Tuning a minibinder against a nuclear transport factor 2 family protein

The target, a nuclear transport factor 2 family protein from Actinomycetes: MTNKTVAGTLTALDRLEIQELTTGYGVHHDRRDFASLRECFTPDATYIMHITDGPTFGPHQGPVAIVGQIQAFKESQNDVRRHHISNIQIEPLGDDIASVLSYVLVSASDIDGLAIKTVGTYADTVVRTPAGWRIARKELQLDSTF

The starting binder, 81 residues long: SEEDEGLSPEQRRRRIKQRTLLAGMVLIYALSDRIAEEPSPELEAVLAAAIEGSRDLQAGELSSADADALFASLYEEYVER

Predicted complex (target, then binder):
Amino acid sequence: MTNKTVAGTLTALDRLEIQELTTGYGVHHDRRDFASLRECFTPDATYIMHITDGPTFGPHQGPVAIVGQIQAFKESQNDVRRHHISNIQIEPLGDDIASVLSYVLVSASDIDGLAIKTVGTYADTVVRTPAGWRIARKELQLDSTF
Amino acid sequence: SEEDEGLSPEQRRRRIKQRTLLAGMVLIYALSDRIAEEPSPELEAVLAAAIEGSRDLQAGELSSADADALFASLYEEYVER
């Protein structure tokens, strides 16, 4: 009896809001807008980062821990980075929950030029809350260190 | 898999630098985690040193060998203890 298409439906507005949440994460990250970045997550959200042939970082639990780690890594960087999030695929898991696959390309620029620093895939779980859609789980698989 | 075979000296140096940068990330992660569990001015200063070391490595102002020694020393003293 299980059919993912039947298990839940999302309106067109839901899909647009989920896309804005997904890409907004990258914008807040790049702007160092840590308050908005924390607001992307549910209070009990988890974040895991895997580096191919490298370590796994996490899981971190809660927006403060998640964003604190992001901030610490950003402070070790001496270039300008942008998260280009694309290829967003939204799969409803219920009326108030969806999985979201997306790609990320991280560009880095400095006085010496522009480079692609790393690429990867996000596997997210997003949930509807009274305040809107929020990330309950984010799993990043990076092809190389950043 | 032929990842290491045929690498030029330049490609080997790049791979060493990447591994050293990753060691710095592991140290930064571990220190941040300990500070989140129990804040400490000493650990915060060590975290700042790890962050600066990673920045210096990326800028070419610290060699991969010196950065690796720094990261390993700080990890052993402040993370494993």

Binder helix 1 lies across a largely hydrophobic target surface that includes P55, F57, A72, F73 and F146. Binder helix 2 meets the polar stretch from target E75 to N78, where a helix runs into a loop. Each variant mutates the reference, the best binder so far. All structures and binding changes here come from a computer model's assessment of predicted interfaces, with nothing measured.

1. Problem: What does Q to H at position 18, in helix 1, do? Solution: The variant ranks worse. Glutamine only grazes target T145, while histidine rests against it. The closer contact does not explain the decline.

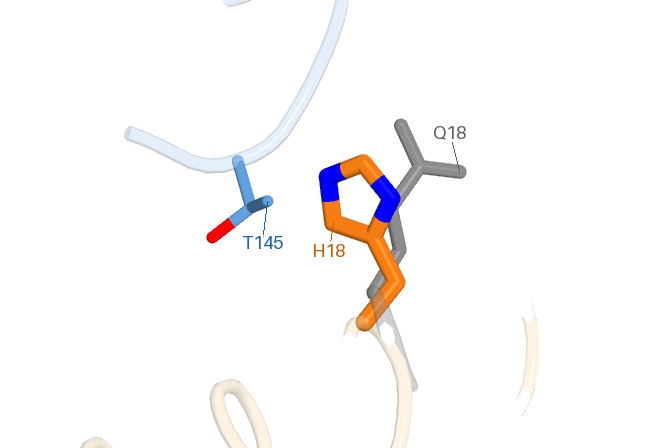
Q to H at position 18 beside target T145, with the old side chain gray, the new one orange and target residues blue. Dashes in these pictures mark polar contacts in a single prediction; the description keeps to bonds found in a majority of the models.

2. Problem: How does R to M at position 55, in helix 2, fare? Solution: Predicted affinity is far lower. Arginine hydrogen-bonds to the backbone of target E75 and Q77, and with methionine the model cannot place the binder reliably. Methionine's side chain has no hydrogen-bond donor, which may contribute.

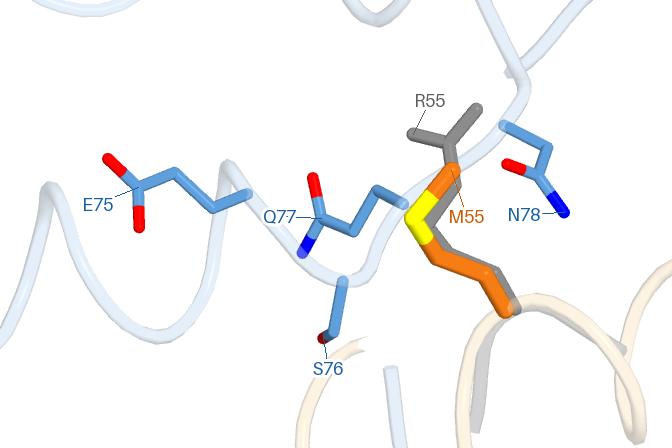
R to M at position 55, with target E75 through N78.

3. Problem: What follows from S to G at position 32, in helix 1, with I to K at position 51, in helix 2? Solution: The pair is predicted to boost binding and becomes the reference. Glycine gives up serine's faint contact with target Q69 and A72. Lysine keeps isoleucine's packing against target E75 and S76, reaches A72 and forms a salt bridge with E75. Nearby, binder S54 gains a hydrogen bond to the target S76 backbone, and binder R55 trades its bond to target Q77 for packing. The charge pairing plausibly helps, though neither mutation is tested alone.

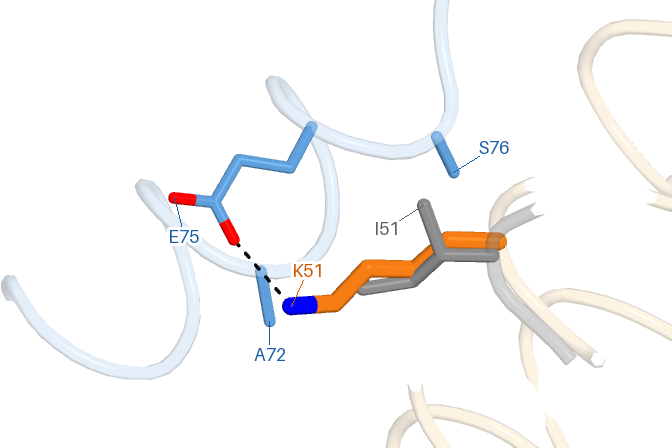
I to K at position 51, with target A72, E75 and S76.

4. Problem: What about S to A at position 54, in helix 2? Solution: The calculation strongly disfavors it. Without the hydroxyl, the hydrogen bond to the target S76 backbone disappears. Binder R55 gains a backbone-to-backbone bond with that residue, apparently too little to compensate.

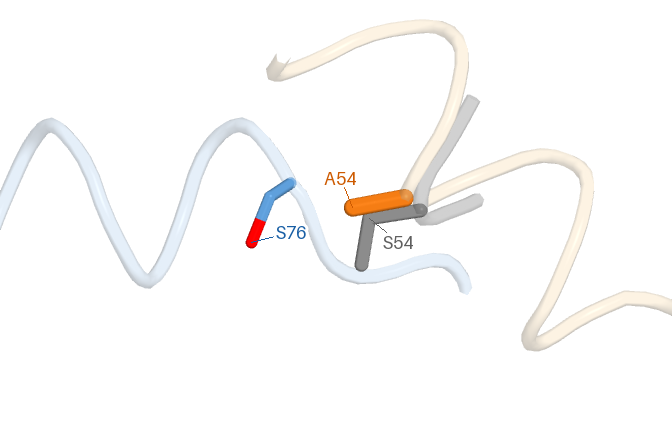
S to A at position 54, beside target S76.

5. Problem: How do I to Y at position 28, in helix 1, and A to S at position 59, in helix 2, fare together? Solution: They rank far worse. In the reference, isoleucine sits against target A72 and F73, and alanine skims target N78. The variant has no dependable bound arrangement. Tyrosine may be too bulky here, but its effect cannot be separated from serine's.

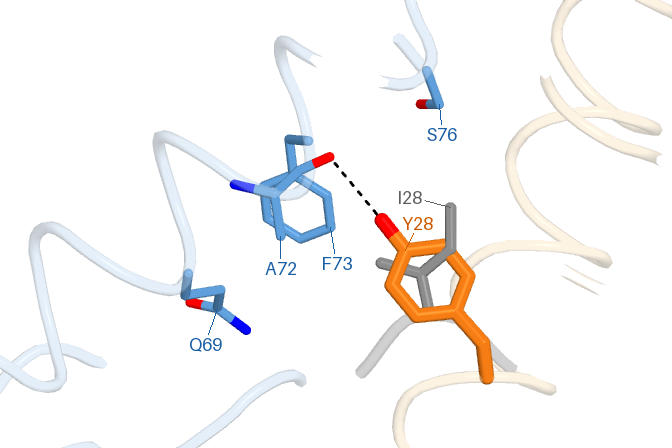
I to Y at position 28, with target Q69, A72, F73 and S76.

6. Problem: What does R to L at position 55 do? Solution: It is predicted to diminish binding. Leucine still lies against target S76, Q77 and N78, but the hydrogen bonds to the E75 backbone and to N78 are gone. Packing alone seems a poor substitute.

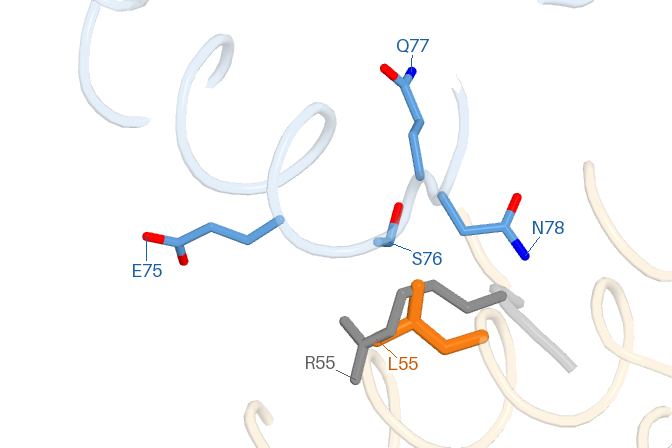
R to L at position 55, with target E75 through N78.

7. Problem: What happens with Y to Q at position 29, in helix 1, plus R to M at position 55? Solution: Predicted affinity is lower. Glutamine keeps tyrosine's hydrogen bond to the target G58 backbone, loses the packing there and adds a bond to target H60. Methionine preserves most of arginine's contacts but drops the bond to the target E75 backbone. This variant alone cannot apportion the loss.

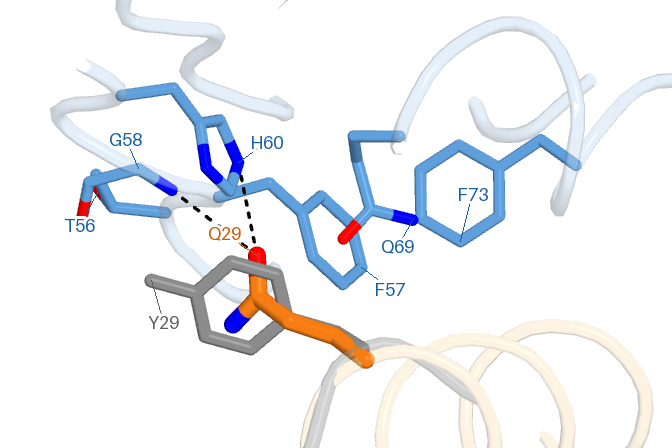
Y to Q at position 29, with target F57, G58, H60 and Q69.

8. Problem: Where does L to Y at position 22, in helix 1, land? Solution: It ranks worse. Tyrosine retains leucine's contacts with target I51, P55 and T145 and also reaches target G54. The contacts offer no clear reason for the drop.

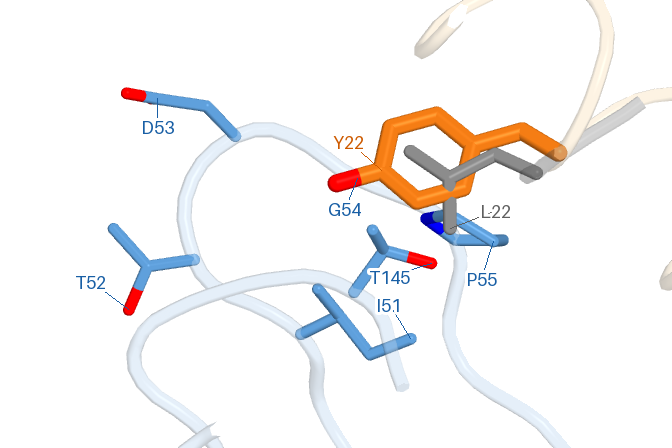
L to Y at position 22, with target I51, G54, P55 and T145.

9. Problem: What is the effect of K to Y at position 51? Solution: Predicted affinity falls sharply. Tyrosine touches target S76 and Q77 and hydrogen-bonds to the latter, but leaves A72 and E75. Losing lysine's salt bridge probably outweighs the new bond.

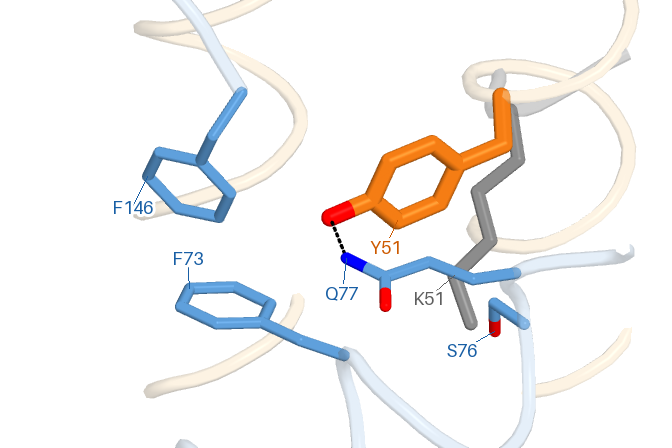
K to Y at position 51, with the old binder laid onto the new pose near target F73, S76, Q77 and F146.

10. Problem: How does G to V at position 32 fare? Solution: The calculation favors it, and it joins the reference. Glycine has no consistent target contact, whereas valine nestles against target Q69. The added packing may help, as may replacing a flexible glycine within a helix.

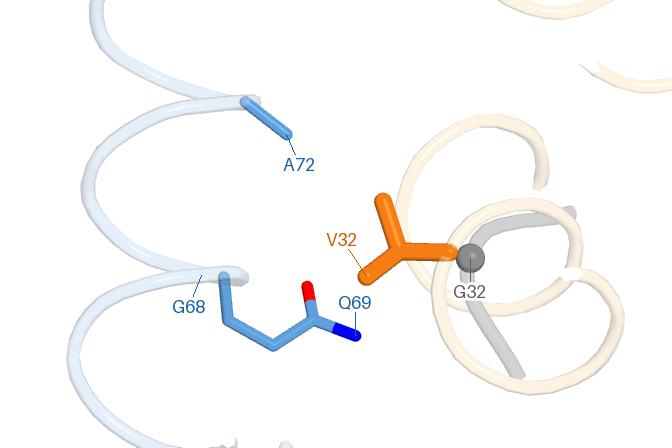
G to V at position 32, with target G68, Q69 and A72.

11. Problem: What comes of Q to L at position 58, in helix 2? Solution: The variant ranks far worse. Glutamine hydrogen-bonds to the target S76 backbone, which leucine's side chain cannot do. The binder's placement becomes uncertain, suggesting that this bond helps anchor it.

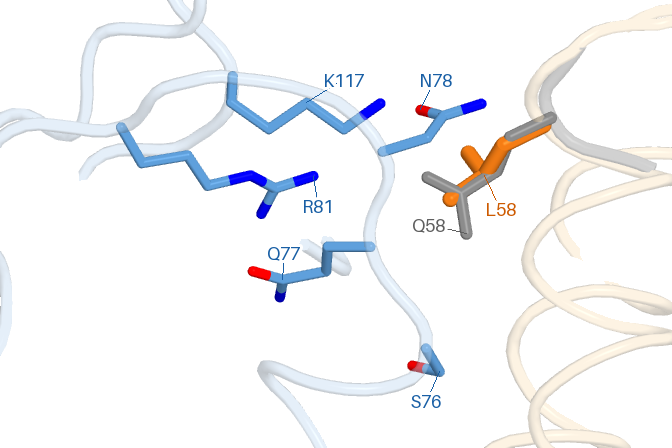
Q to L at position 58, with target S76, Q77, N78 and R81.

12. Problem: What about K to D at position 51 with R to Q at position 55? Solution: Predicted binding is greatly diminished, and no trustworthy pose emerges. Both original residues are positive and engage target E75. Removing those charges and putting a negative aspartate near that glutamate likely hurts, though the individual effects are unresolved.

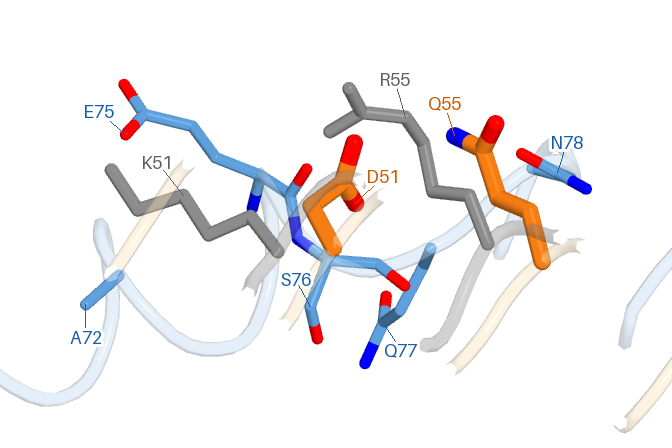
K to D at position 51 and R to Q at position 55, laid onto the earlier design's pose near target A72 and E75 through N78.

13. Problem: What do I to V at position 28 and D to P at position 33, both in helix 1, do? Solution: They are strongly disfavored by the calculation. Valine still meets target A72 and F73, and position 33 remains peripheral. Elsewhere, binder S54 and R55 lose hydrogen bonds to target S76 and N78 respectively, while binder R55 and Q58 gain bonds to target S76 and R81. Proline may distort the helix, but the smaller valine could also contribute.

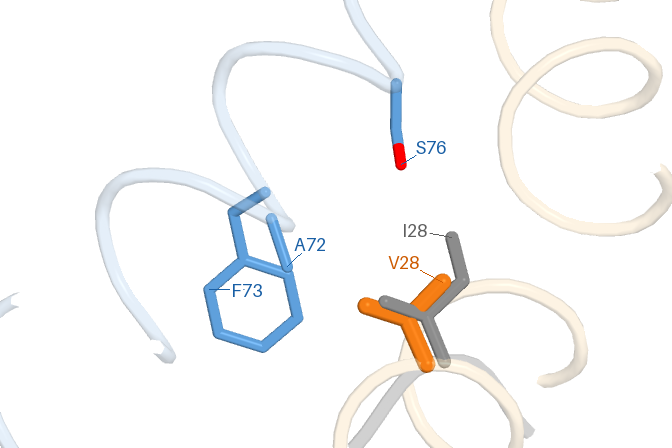
I to V at position 28, with target A72, F73 and S76.

14. Problem: How does K to Y at position 51 fare now that the reference carries V32? Solution: It again ranks far worse. This time tyrosine keeps lysine's packing against target A72, E75 and S76, which points more directly to the missing salt bridge as the cause.

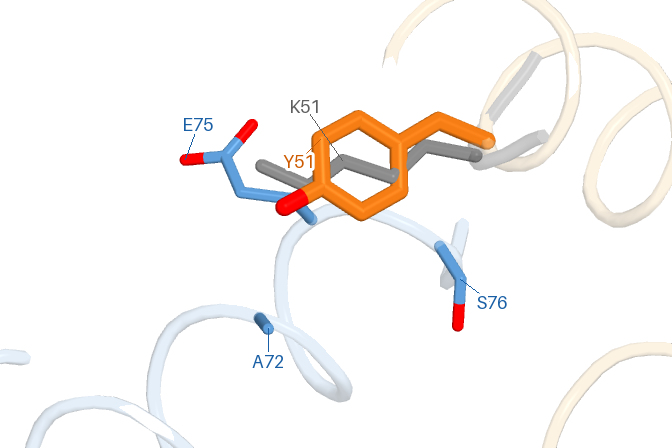
K to Y at position 51, with target A72, E75 and S76.

15. Problem: What follows from M to E at position 25, in helix 1, with K to H at position 51? Solution: Predicted affinity is much lower. Glutamate takes methionine's place against target F57, F73 and F146, probably a costly setting for a charge. Histidine loses the salt bridge to target E75 and the contact with S76. Binder S54 also loses its hydrogen bond, and binder R55 its packing against target Q77. Either mutation could be responsible.

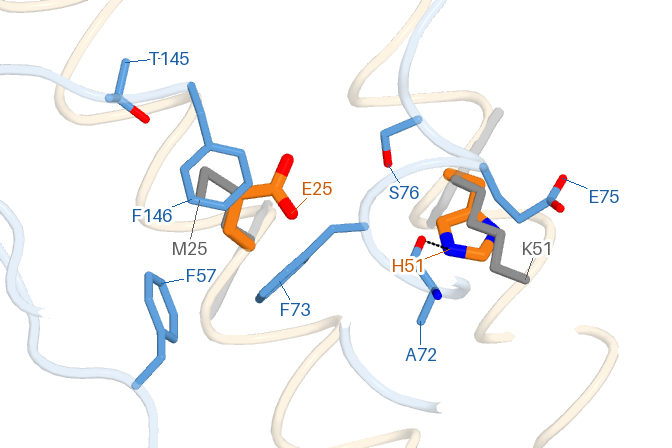
M to E at position 25 and K to H at position 51, with target F57, F73, E75 and F146.

16. Problem: What does Y to Q at position 29 do alone? Solution: It is predicted to boost binding and is carried forward. Glutamine gives up packing against target G58 but keeps the contacts with F57, H60 and Q69 and the hydrogen bonds to G58 and Q69. Its amide adds a bond to target H60, a likely source of the gain. This implicates the methionine in variant 7, although that variant also lacks binder V32.

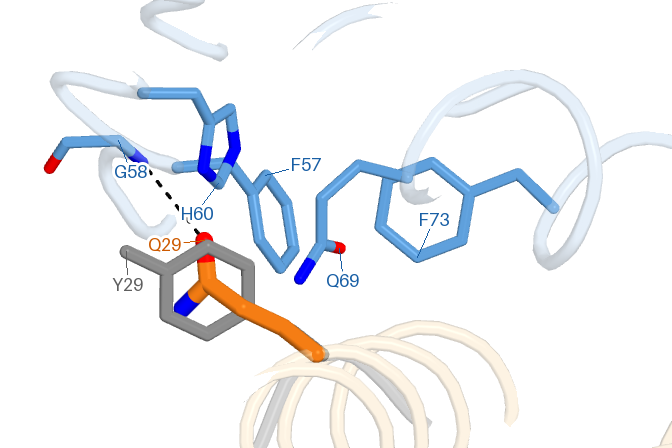
Y to Q at position 29, with target F57, G58, H60 and Q69.

17. Problem: Where does R to H at position 55 land? Solution: It ranks worse. Histidine touches target N78 and bonds backbone to backbone with S76, but arginine's bonds to E75 and N78 vanish, as does the bond from binder S54. New contacts from binder Q58 to target R81 and binder A59 to target N78 apparently fall short.

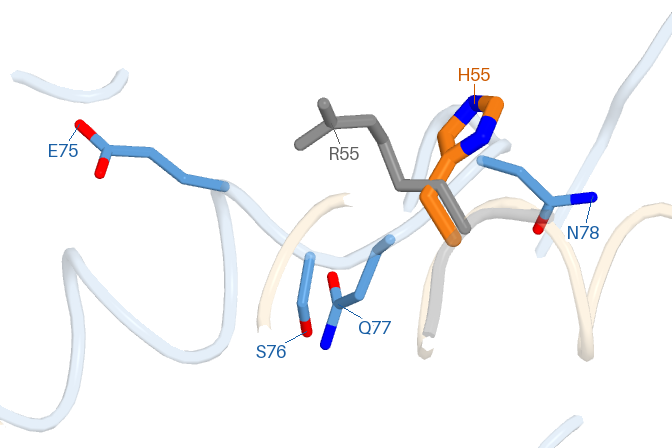
R to H at position 55, with target E75 through N78.

18. Problem: What is the effect of R to G at position 55? Solution: Predicted affinity drops steeply. Glycine's backbone bonds to target S76 and N78, but the side-chain packing and the bond to E75 are gone. Although binder Q58 gains a bond to target R81, binder Q29 loses its bonds to target G58 and Q69, and binder V32 leaves Q69. The disturbance appears to reach both helices.

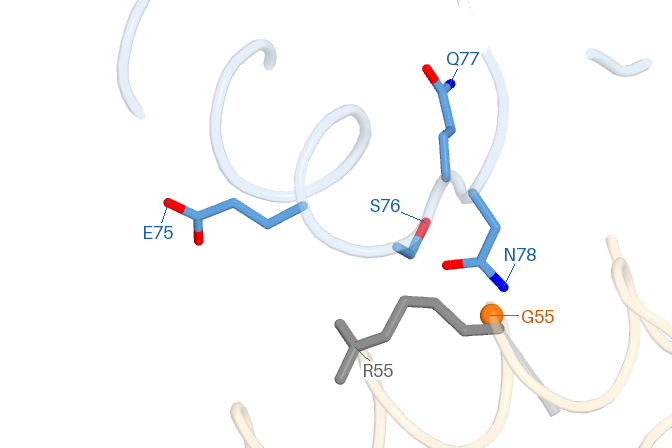
R to G at position 55, with target E75 through N78.

The best design is variant 16, which ranks far better than the start. It carries Y to Q at position 29, S to V at position 32 (by way of glycine) and I to K at position 51, and its interface is predicted with confidence.

Its sequence: SEEDEGLSPEQRRRRIKQRTLLAGMVLIQALVDRIAEEPSPELEAVLAAAKEGSRDLQAGELSSADADALFASLYEEYVER

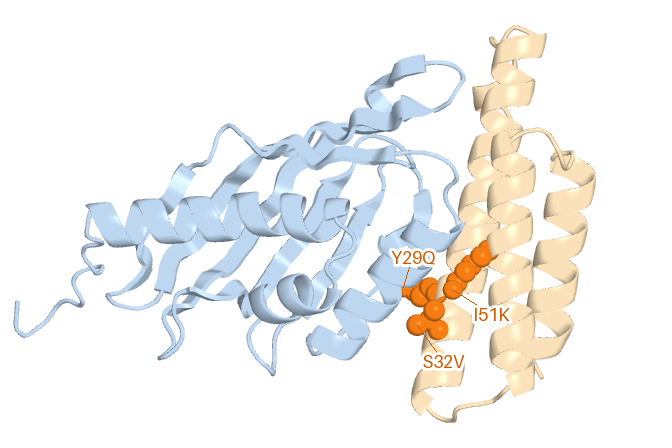
The final complex, with the target pale blue, the binder pale orange and side chains that differ from the start as orange spheres.

On binder helix 1, the predictions favor a nonpolar core: L22 and V26 around target P55, M25 among the target phenylalanines, and I28 against target A72 and F73. Beside that core, they prefer a glutamine at binder position 29 that bonds to target G58 and H60, and a valine at position 32 against target Q69. Binder Q18 and D33 complete the edges, meeting target T145 and Q69.

On binder helix 2, the predictions favor positive charge and hydrogen-bond donors. Binder K51 pairs with target E75, binder R55 reaches that residue's backbone, and binder S54 and Q58 bond to the backbone of target S76. The calculations argue against swapping any of these for nonpolar side chains, and against histidine at binder position 18 or tyrosine at 22. Charge at 25, bulk at 28 and proline at 33 also look best avoided, though that evidence comes only from paired mutations.